Side-chain substitutions in a nanobody against a bacterial Fido domain-containing protein

The target was a bacterial Fido domain-containing protein: MVAIRRDFAAPMTATMLFDWHRMLMRGNARITAGAWRAHAEPMQVVSGPIGRETVHFEAPPSAAVPAMMDTFIDWFNATAPQGATPIKQAPVRSALAHLYFETVHPFEDGNGRIGRAISEKALSQGLGRPGLLSLSKAIEADRDAYYDALNFAQRTNEVDNVQDLSHI

The starting binder was a nanobody (VHH), numbered sequentially along its chain: EVQLVESGGGLVQPGGSLRLSCAASDYTFSYSSFGWYRQAPGKGREFVAAISSSGNTYYADSVKGRFTISRDNSKNTVYLQMNSLRAEDTAVYYCAANSYYDPTKTYWGQGTQVTVSS

Computed backbone of the complex, before any changes:
């Protein structure tokens, strides 16, 4: 946690995400920590409480994850304030980064917590200070922009409206 | 919307070579990741190779050392150089693309047939 917060301005790298995942999954012998998922079995992206999950879609095949994550990381760094194509509204970039990361779903477990850490990094970069702000406080400061970006990303991504994996 | 058109398939002898091409029509080509997949008769679609927007490459174990994926952003084209071809490489080969603003939507080409036979 401290190392993540100190490095809020640093570019995202796959190694950074692997390090975050190792810290998060420390002591969990059931999963491969610090690496993208590699299993052949399809993975469902879900939300909600255990036992009452909503299935949104099937995650990409594990084999596609490395190239997709490189491309996502490139997008994340390009849209940072000092990047080639910055997204000026920090809550907008944070919401898109969270949604894009969750749709790749690159780890065996812990994607939700890593996704939230990515959102905090995007907010900290946009605000020019460590990730001491909660996502809720950032939403309050720029509420309309955050919800507009989330609605755009969901409609563009078709996650909530079109990709229904219940027909497996 | 991304349109992908594969070409370069054909009949080749074992040990021979082919180069597949995948022409893309998307203005965001340089920001997309691409992959090659293959499907033999009666089998599921199988991953072959992928290339990120920055040019990092990934291969299935069955093709590593024999196949090379590459991209030319100036031509909006992805290539698969296939060397040392074997009978088990016989399949329809598909190009696939993912856009970063819609990573859950994979765009597929129509496929090109590769047949490795004496």
């Amino acid at each position: 946690m401290v190392a993540i917060r100190r490095d809020f301005a640093a570019p995202m790298t796959a190694t950074m995400l692997f390090d975050w995942h190792r810290m998060l999954m420390r002591g969990n012998a059931r999963i491969t920590a610090g690496a993208w998922r590699a299993h052949a079995e399809p993975m469902q992206v879900v939300s909600g409480p255990i036992g009452r999950e909503t299935v949104h879609f099937e995650a990409p095949p594990s084999a596609a994850v490395p190239a997709m994550m490189d491309t996502f990381i490139d997008w994340f760094n390009a849209t940072a304030p000092q990047g080639a194509t910055p997204i000026k509204q920090a809550p907008v970039r944070s919401a898109l980064a969270h949604l894009y990361f969750e749709t790749v779903h690159p780890f065996e477990d812990g994607n939700g917590r890593i996704g939230r850490a990515i959102s905090e990094k995007a907010l900290s970069q946009g605000l020019g200070r460590p990730g001491l702000l909660s996502l809720s406080k950032a939403i309050e400061a720029d509420r309309d922009a955050y919800y507009d970006a989330l609605n755009f990303a969901q409609r563009t991504n078709e996650v909530d409206n079109v990709q229904d994996l219940s027909h497996i | 919307e991304v349109q992908l058109v594969e070409s370069g398939g054909g009949l080749v002898q074992p040990g021979g070579s082919l180069r597949l091409s995948c022409a893309a029509s998307d203005y965001t080509f340089s920001y997309s990741s691409f992959g090659w997949y293959r499907q033999a008769p009666g089998k599921g679609r199988e991953f072959v190779a992928a290339i990120s927007s920055s040019g990092n490459t990934y291969y299935a174990d069955s093709v590593k050392g024999r196949f090379t994926i590459s991209r030319d952003n100036s031509k909006n084209t992805v290539y698969l150089q296939m060397n040392s071809l074997r009978a088990e490489d016989t399949a329809v080969y598909y190009c696939a693309a993912n856009s970063y603003y819609d990573p859950t939507k994979t765009y597929w080409g129509q496929g090109t047939q590769v047949t490795v036979s004496s």

All structures and binding outcomes here were computed, and none was measured in an experiment.

The binder was first altered by S32→R/S33→G, and its predicted grip on the target loosened greatly. In the parent (the best design so far), S33 in CDR1 rested against target A67, while S32 only grazed target T71. The mutant could not be placed reliably on the target. A bulky arginine may have crowded this helical surface, or glycine may have made the loop too flexible.

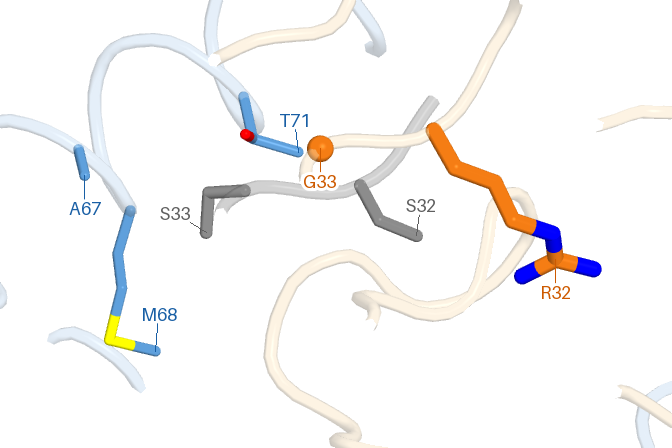
S32→R/S33→G near target A67, M68 and T71, with old side chains in gray, new ones in orange and target residues in blue. In every panel, a dashed line is a polar contact in that particular model; the discussion ignores those that don't recur across predictions.

In the Y58→V mutant, the predicted interaction was severely weakened, and no dependable binding arrangement emerged. The CDR2 tyrosine had lain against target P66, A67 and D70 and hydrogen-bonded to D70. Valine is much shorter and has no hydroxyl, so it probably could replace neither the ring's broad contact nor the bond.

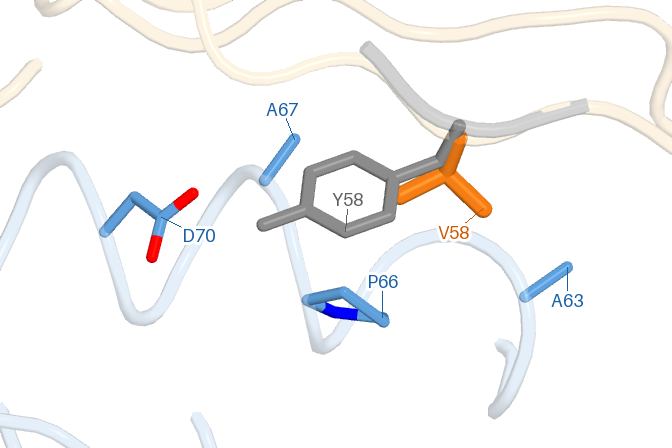
Y58→V, overlaid on the parent's pose, with target A63, P66, A67 and D70.

With Y100→N/Y101→M in CDR3, predicted binding held roughly steady. Binder Y100 had touched target W75, whereas the asparagine met the target's own Y100. Position 101 exchanged a faint contact with target Y100 for equally faint ones with Q163 and S166. Neither tyrosine seemed essential, and with no clear gain the parent was kept.

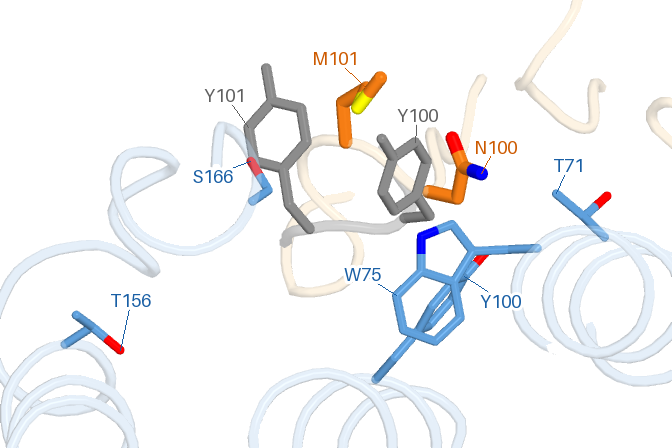
Y100→N/Y101→M beside target T71, W75, Y100, T156 and S166.

Given S32→R/A50→V, predicted binding dropped steeply, leaving the mutant's position on the target uncertain. Binder S32 and A50, the latter in CDR2, had only brushed target T71 and A67, respectively. A light contact need not mean there is room for a larger side chain. Arginine 32 had now appeared in two poor mutants, though never alone.

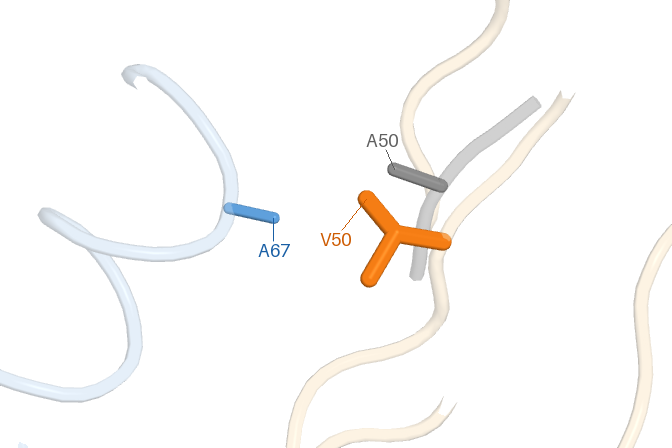
The A50→V substitution next to target A67.

Under S33→Y/N56→Y, the computed affinity moved far downward, and the complex could not be modelled with confidence. Binder S33 had sat against target A67, and N56 in CDR2 had hydrogen-bonded to target D70. Large rings in place of these compact polar groups may have held the binder away from the helix.

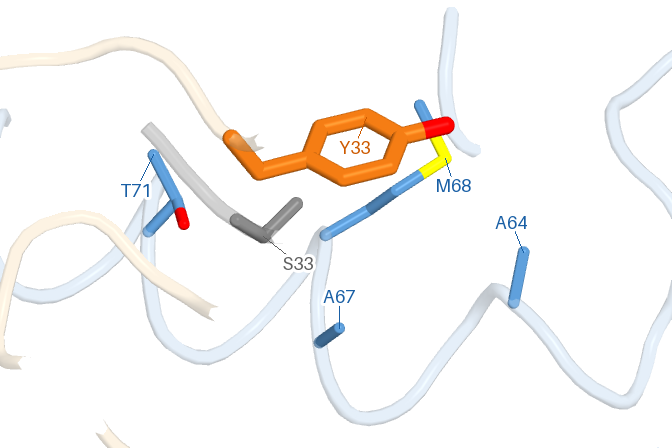
The S33→Y substitution with target A64, A67, M68 and T71.

The binder was next altered by S53→H/P103→H, which greatly loosened its predicted grip and left no trustworthy pose. S53 in CDR2 had nestled against target T71, bonding to it through a backbone hydrogen bond, and also hydrogen-bonded to target D74. P103 in CDR3 had leaned on target Y100. Histidine could have been too large for the serine's site, and replacing proline could have relaxed the shape of CDR3.

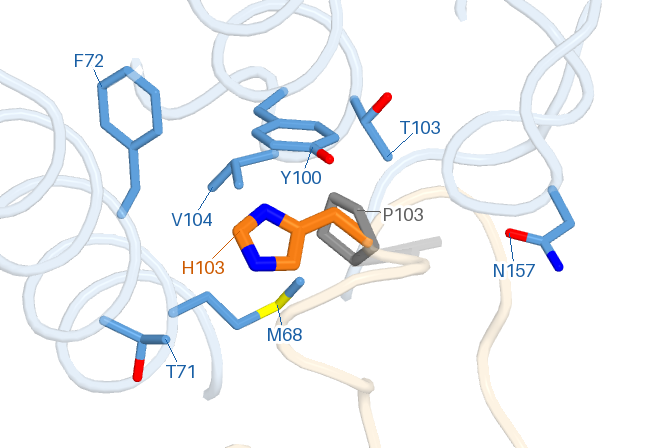
The P103→H substitution among target M68, T71, F72, Y100, T103, V104 and N157.

In the N98→H/Y101→I mutant, the predicted interaction was greatly strengthened. H98 in CDR3 kept the asparagine's contact with target M68, while position 101 went from skimming target Y100 to skimming V162. The binder also shifted: its Y31 gained contact with target W75, and its P103 took over from T104 against target T103. Histidine's flat ring may suit methionine better, but the gain could equally reflect the repositioning, and neither substitution could be credited alone. This mutant became the parent.

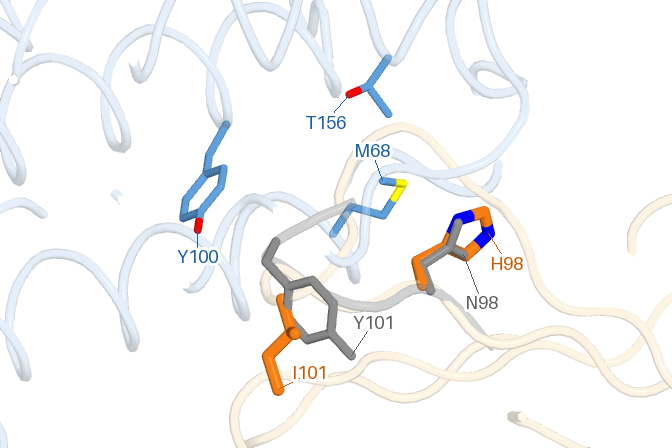
N98→H/Y101→I with target M68, Y100 and T156.

For I51→M/N56→H in CDR2, predicted binding deteriorated sharply. Methionine was as marginal a neighbor of target A67 as isoleucine had been, and histidine retained the hydrogen bond to target D70. The pose moved, however, carrying binder S33 from target A67 to T71. These contacts did not readily explain so large a loss.

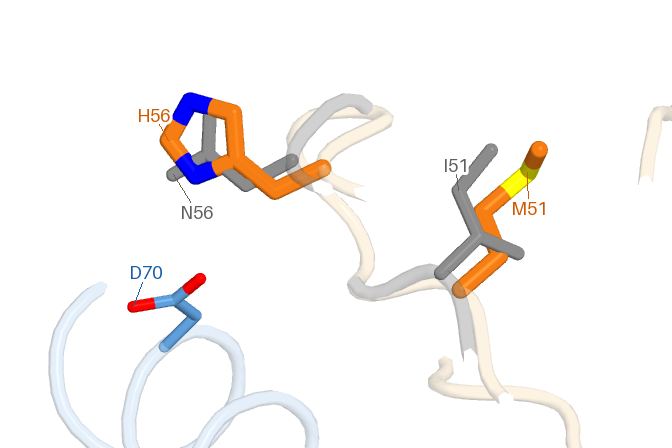
I51→M/N56→H with target D70.

Given S52→L/H98→W, predicted binding dropped a long way, and no convincing complex was obtained. S52 in CDR2 had fitted against target A67 and D70, and binder H98 against target M68. Both replacements added bulk at existing contacts, and leucine also brought a nonpolar group toward an aspartate. Crowding at either site was plausible.

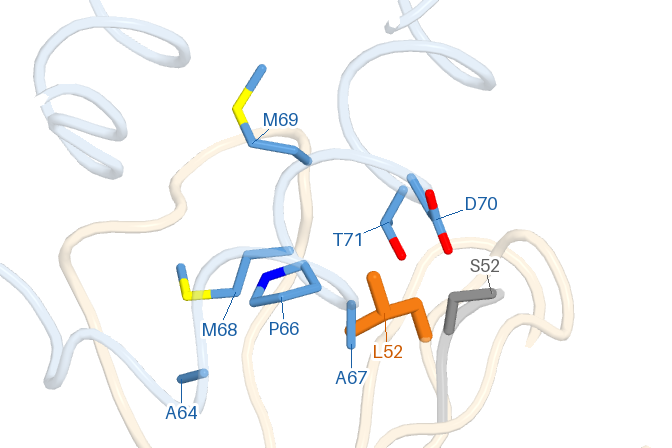
The S52→L substitution, overlaid on the parent's pose, with target A64, P66, A67, M68, M69, D70 and T71.

Under Y31→R/Y58→A, the computed affinity moved steeply downward, and the binder's placement became unreliable. Y31 in CDR1 had covered target D74, W75 and A78, while binder Y58 had covered P66, A67 and D70 and hydrogen-bonded to D70. Since shortening position 58 had already been damaging by itself, the alanine might account for the loss, leaving arginine's effect unknown.

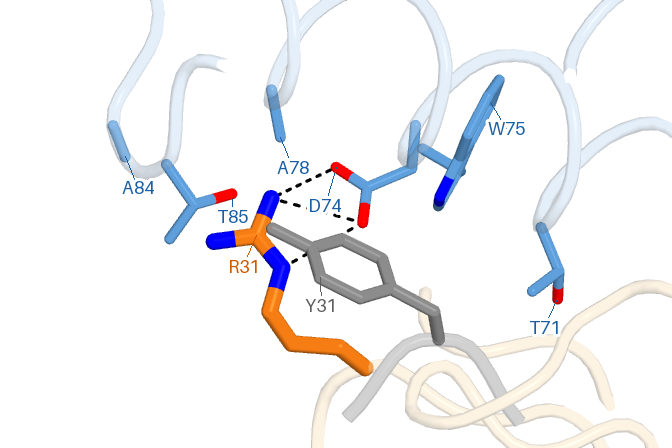
The Y31→R substitution near target T71, D74, W75, A78, A84 and T85.

The binder was then altered by Y31→F, and its predicted grip tightened. Phenylalanine kept the contacts with target D74, W75 and A78, and binder S54 gained a backbone hydrogen bond to D74. Only a hydroxyl had been removed, suggesting that the ring did the useful work and that a less polar one suited the tryptophan and alanine. F31 was carried forward in the new parent.

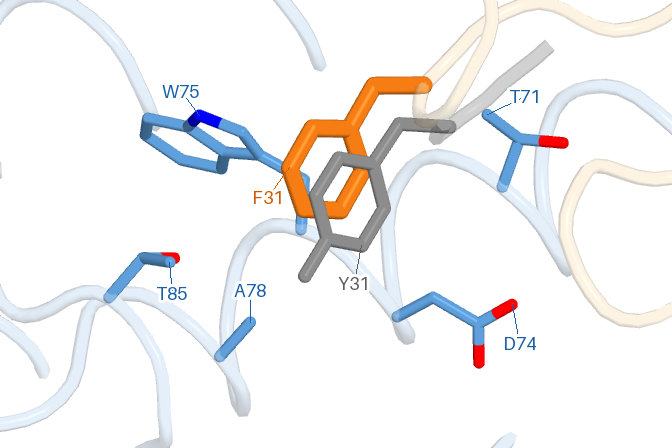
Y31→F with target T71, D74, W75, A78 and T85.

In the N56→Y/H98→M mutant, the predicted interaction was much weakened. Methionine still met target M68, but tyrosine 56 lost the asparagine's hydrogen bond and hardly reached target D70. Neighboring binder Y58 also stopped resting against D70. Disruption around this aspartate was a likely contributor, although losing the histidine may have mattered too.

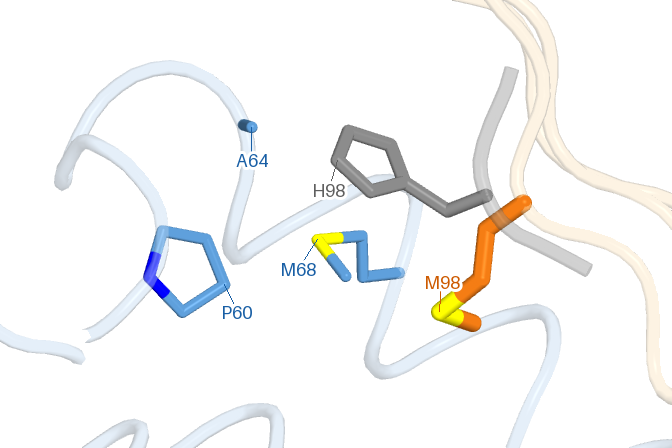
The H98→M substitution with target P60, A64 and M68.

With Y100→I, predicted binding held about steady. In this parent the binder's tyrosine lay against target F72 and Y100, while isoleucine lay against T71, F72 and W75. One largely hydrophobic contact had apparently been traded for another of similar value, and the parent was retained.

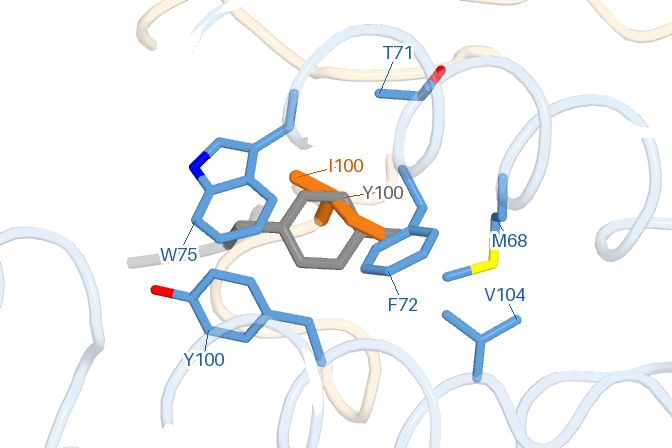
Y100→I among target M68, T71, F72, W75, Y100 and V104.

Given Y100→R/T104→G, predicted binding rose. The arginine gave up target F72 but lay along target Y100 and V159, made a backbone hydrogen bond to T103 and formed a salt bridge with D160. Binder position 104 remained peripheral, brushing target F57 and E58 instead of F57 and T103. As the pose shifted, binder H98 reached target P60, I101 reached L99 and P103 moved from target Y100 to F57, while binder S54 lost its backbone bond to D74.

Arginine's long stem and charged tip suit a hydrophobic patch bordered by an aspartate, offering a pairing that tyrosine, asparagine and isoleucine could not. Glycine may also have helped the loop settle, so the credit could not be divided. Both substitutions entered the parent.

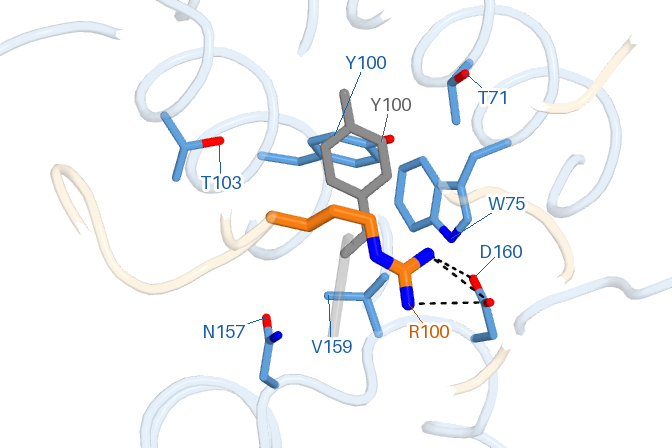
The Y100→R substitution with target T71, W75, Y100, T103, N157, V159 and D160.

Under Y27→F, the computed affinity hardly moved, and the parent stayed unchanged. Neither residue at this CDR1 position made lasting contact with the target. The same hydroxyl removal that helped at position 31 probably had no interface to act on here.

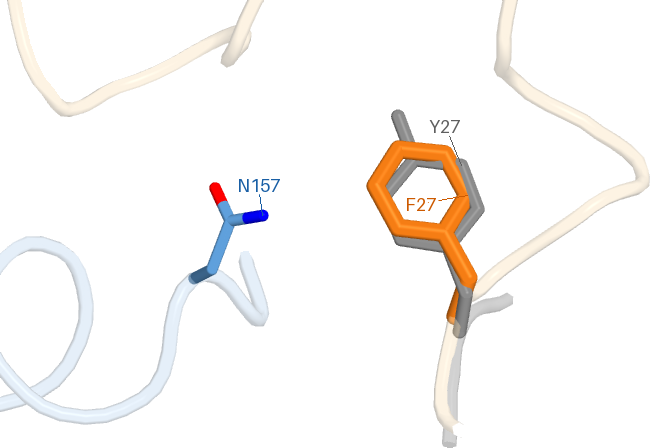
Y27→F with target N157.

The binder was altered by S33→I/H98→D, and its predicted grip loosened drastically, with no credible pose remaining. Binder S33 had adjoined target A67, and H98 had lain against target P60 and M68. Branched isoleucine may not have fitted the serine's space, while aspartate would have put a charge against nonpolar side chains.

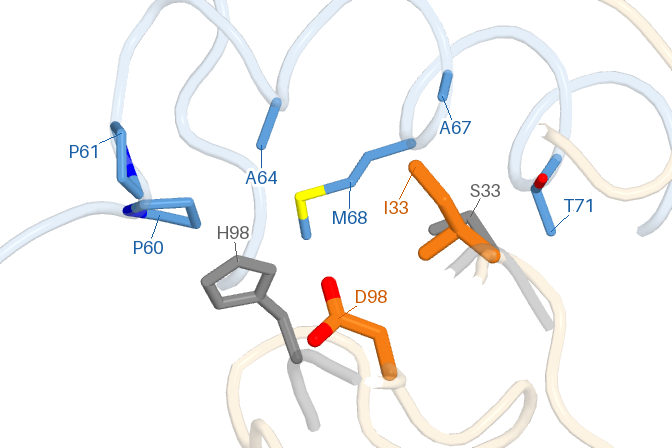
S33→I/H98→D, overlaid on the parent's pose, with target P60, P61, A64, A67, M68 and T71.

In the H98→Q mutant, the predicted interaction was weakened. Glutamine kept the contact with target M68 but not with P60. The binder shifted, and although its P103 regained target Y100, its F31 came away from D74, W75 and A78. This single substitution suggested that the histidine ring helped hold an orientation on which CDR1 also depended. The parent was kept.

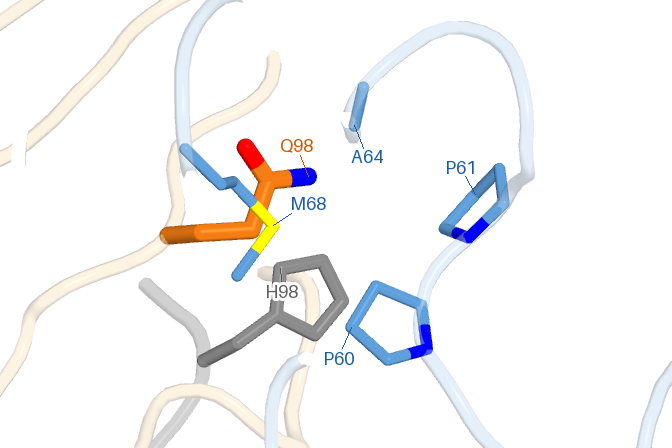
H98→Q with target P60, P61, A64 and M68.

The best design overall carried Y31→F/N98→H/Y100→R/Y101→I/T104→G. It was predicted to bind far better than the starting nanobody, and its interface was modelled with confidence.

Its sequence was: EVQLVESGGGLVQPGGSLRLSCAASDYTFSFSSFGWYRQAPGKGREFVAAISSSGNTYYADSVKGRFTISRDNSKNTVYLQMNSLRAEDTAVYYCAAHSRIDPGKTYWGQGTQVTVSS

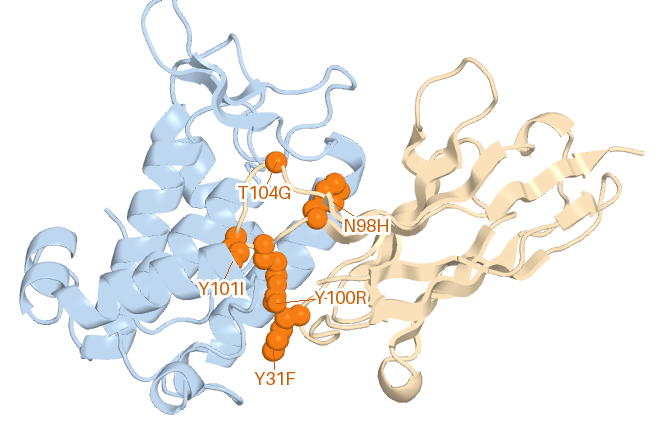
The whole final complex, with the target in pale blue, the binder in pale orange and side chains that differ from the start as orange spheres.

Against the target's helical stretch from A63 to A78, the predictions favored small polar residues flanked by aromatic rings. Binder S33 and S52 fitted against target A67, S53 and S54 hydrogen-bonded to D74, and N56 and Y58 hydrogen-bonded to D70. Tyrosine at 58 had direct support from a single substitution, as did phenylalanine at 31, against target D74, W75 and A78. Framework F47, which was never varied, covered target A63.

In CDR3, the predictions favored histidine at 98, against target P60 and M68. They also favored, as parts of paired changes, arginine at 100 reaching target D160, glycine at 104 and isoleucine at 101, which ended up against target L99, A153, Q154, N157 and V159. Binder P103 supplied a compact nonpolar contact with target F57, L99 and T103, while binder S99 and Y107 hydrogen-bonded to target N157.

The predictions argued against shortening Y58 or replacing H98. They also disfavored mutants with larger side chains at binder positions 32, 33, 50, 52, 53, 56 or 103, although those substitutions were made only in pairs, so the caution at any one position remained an inference.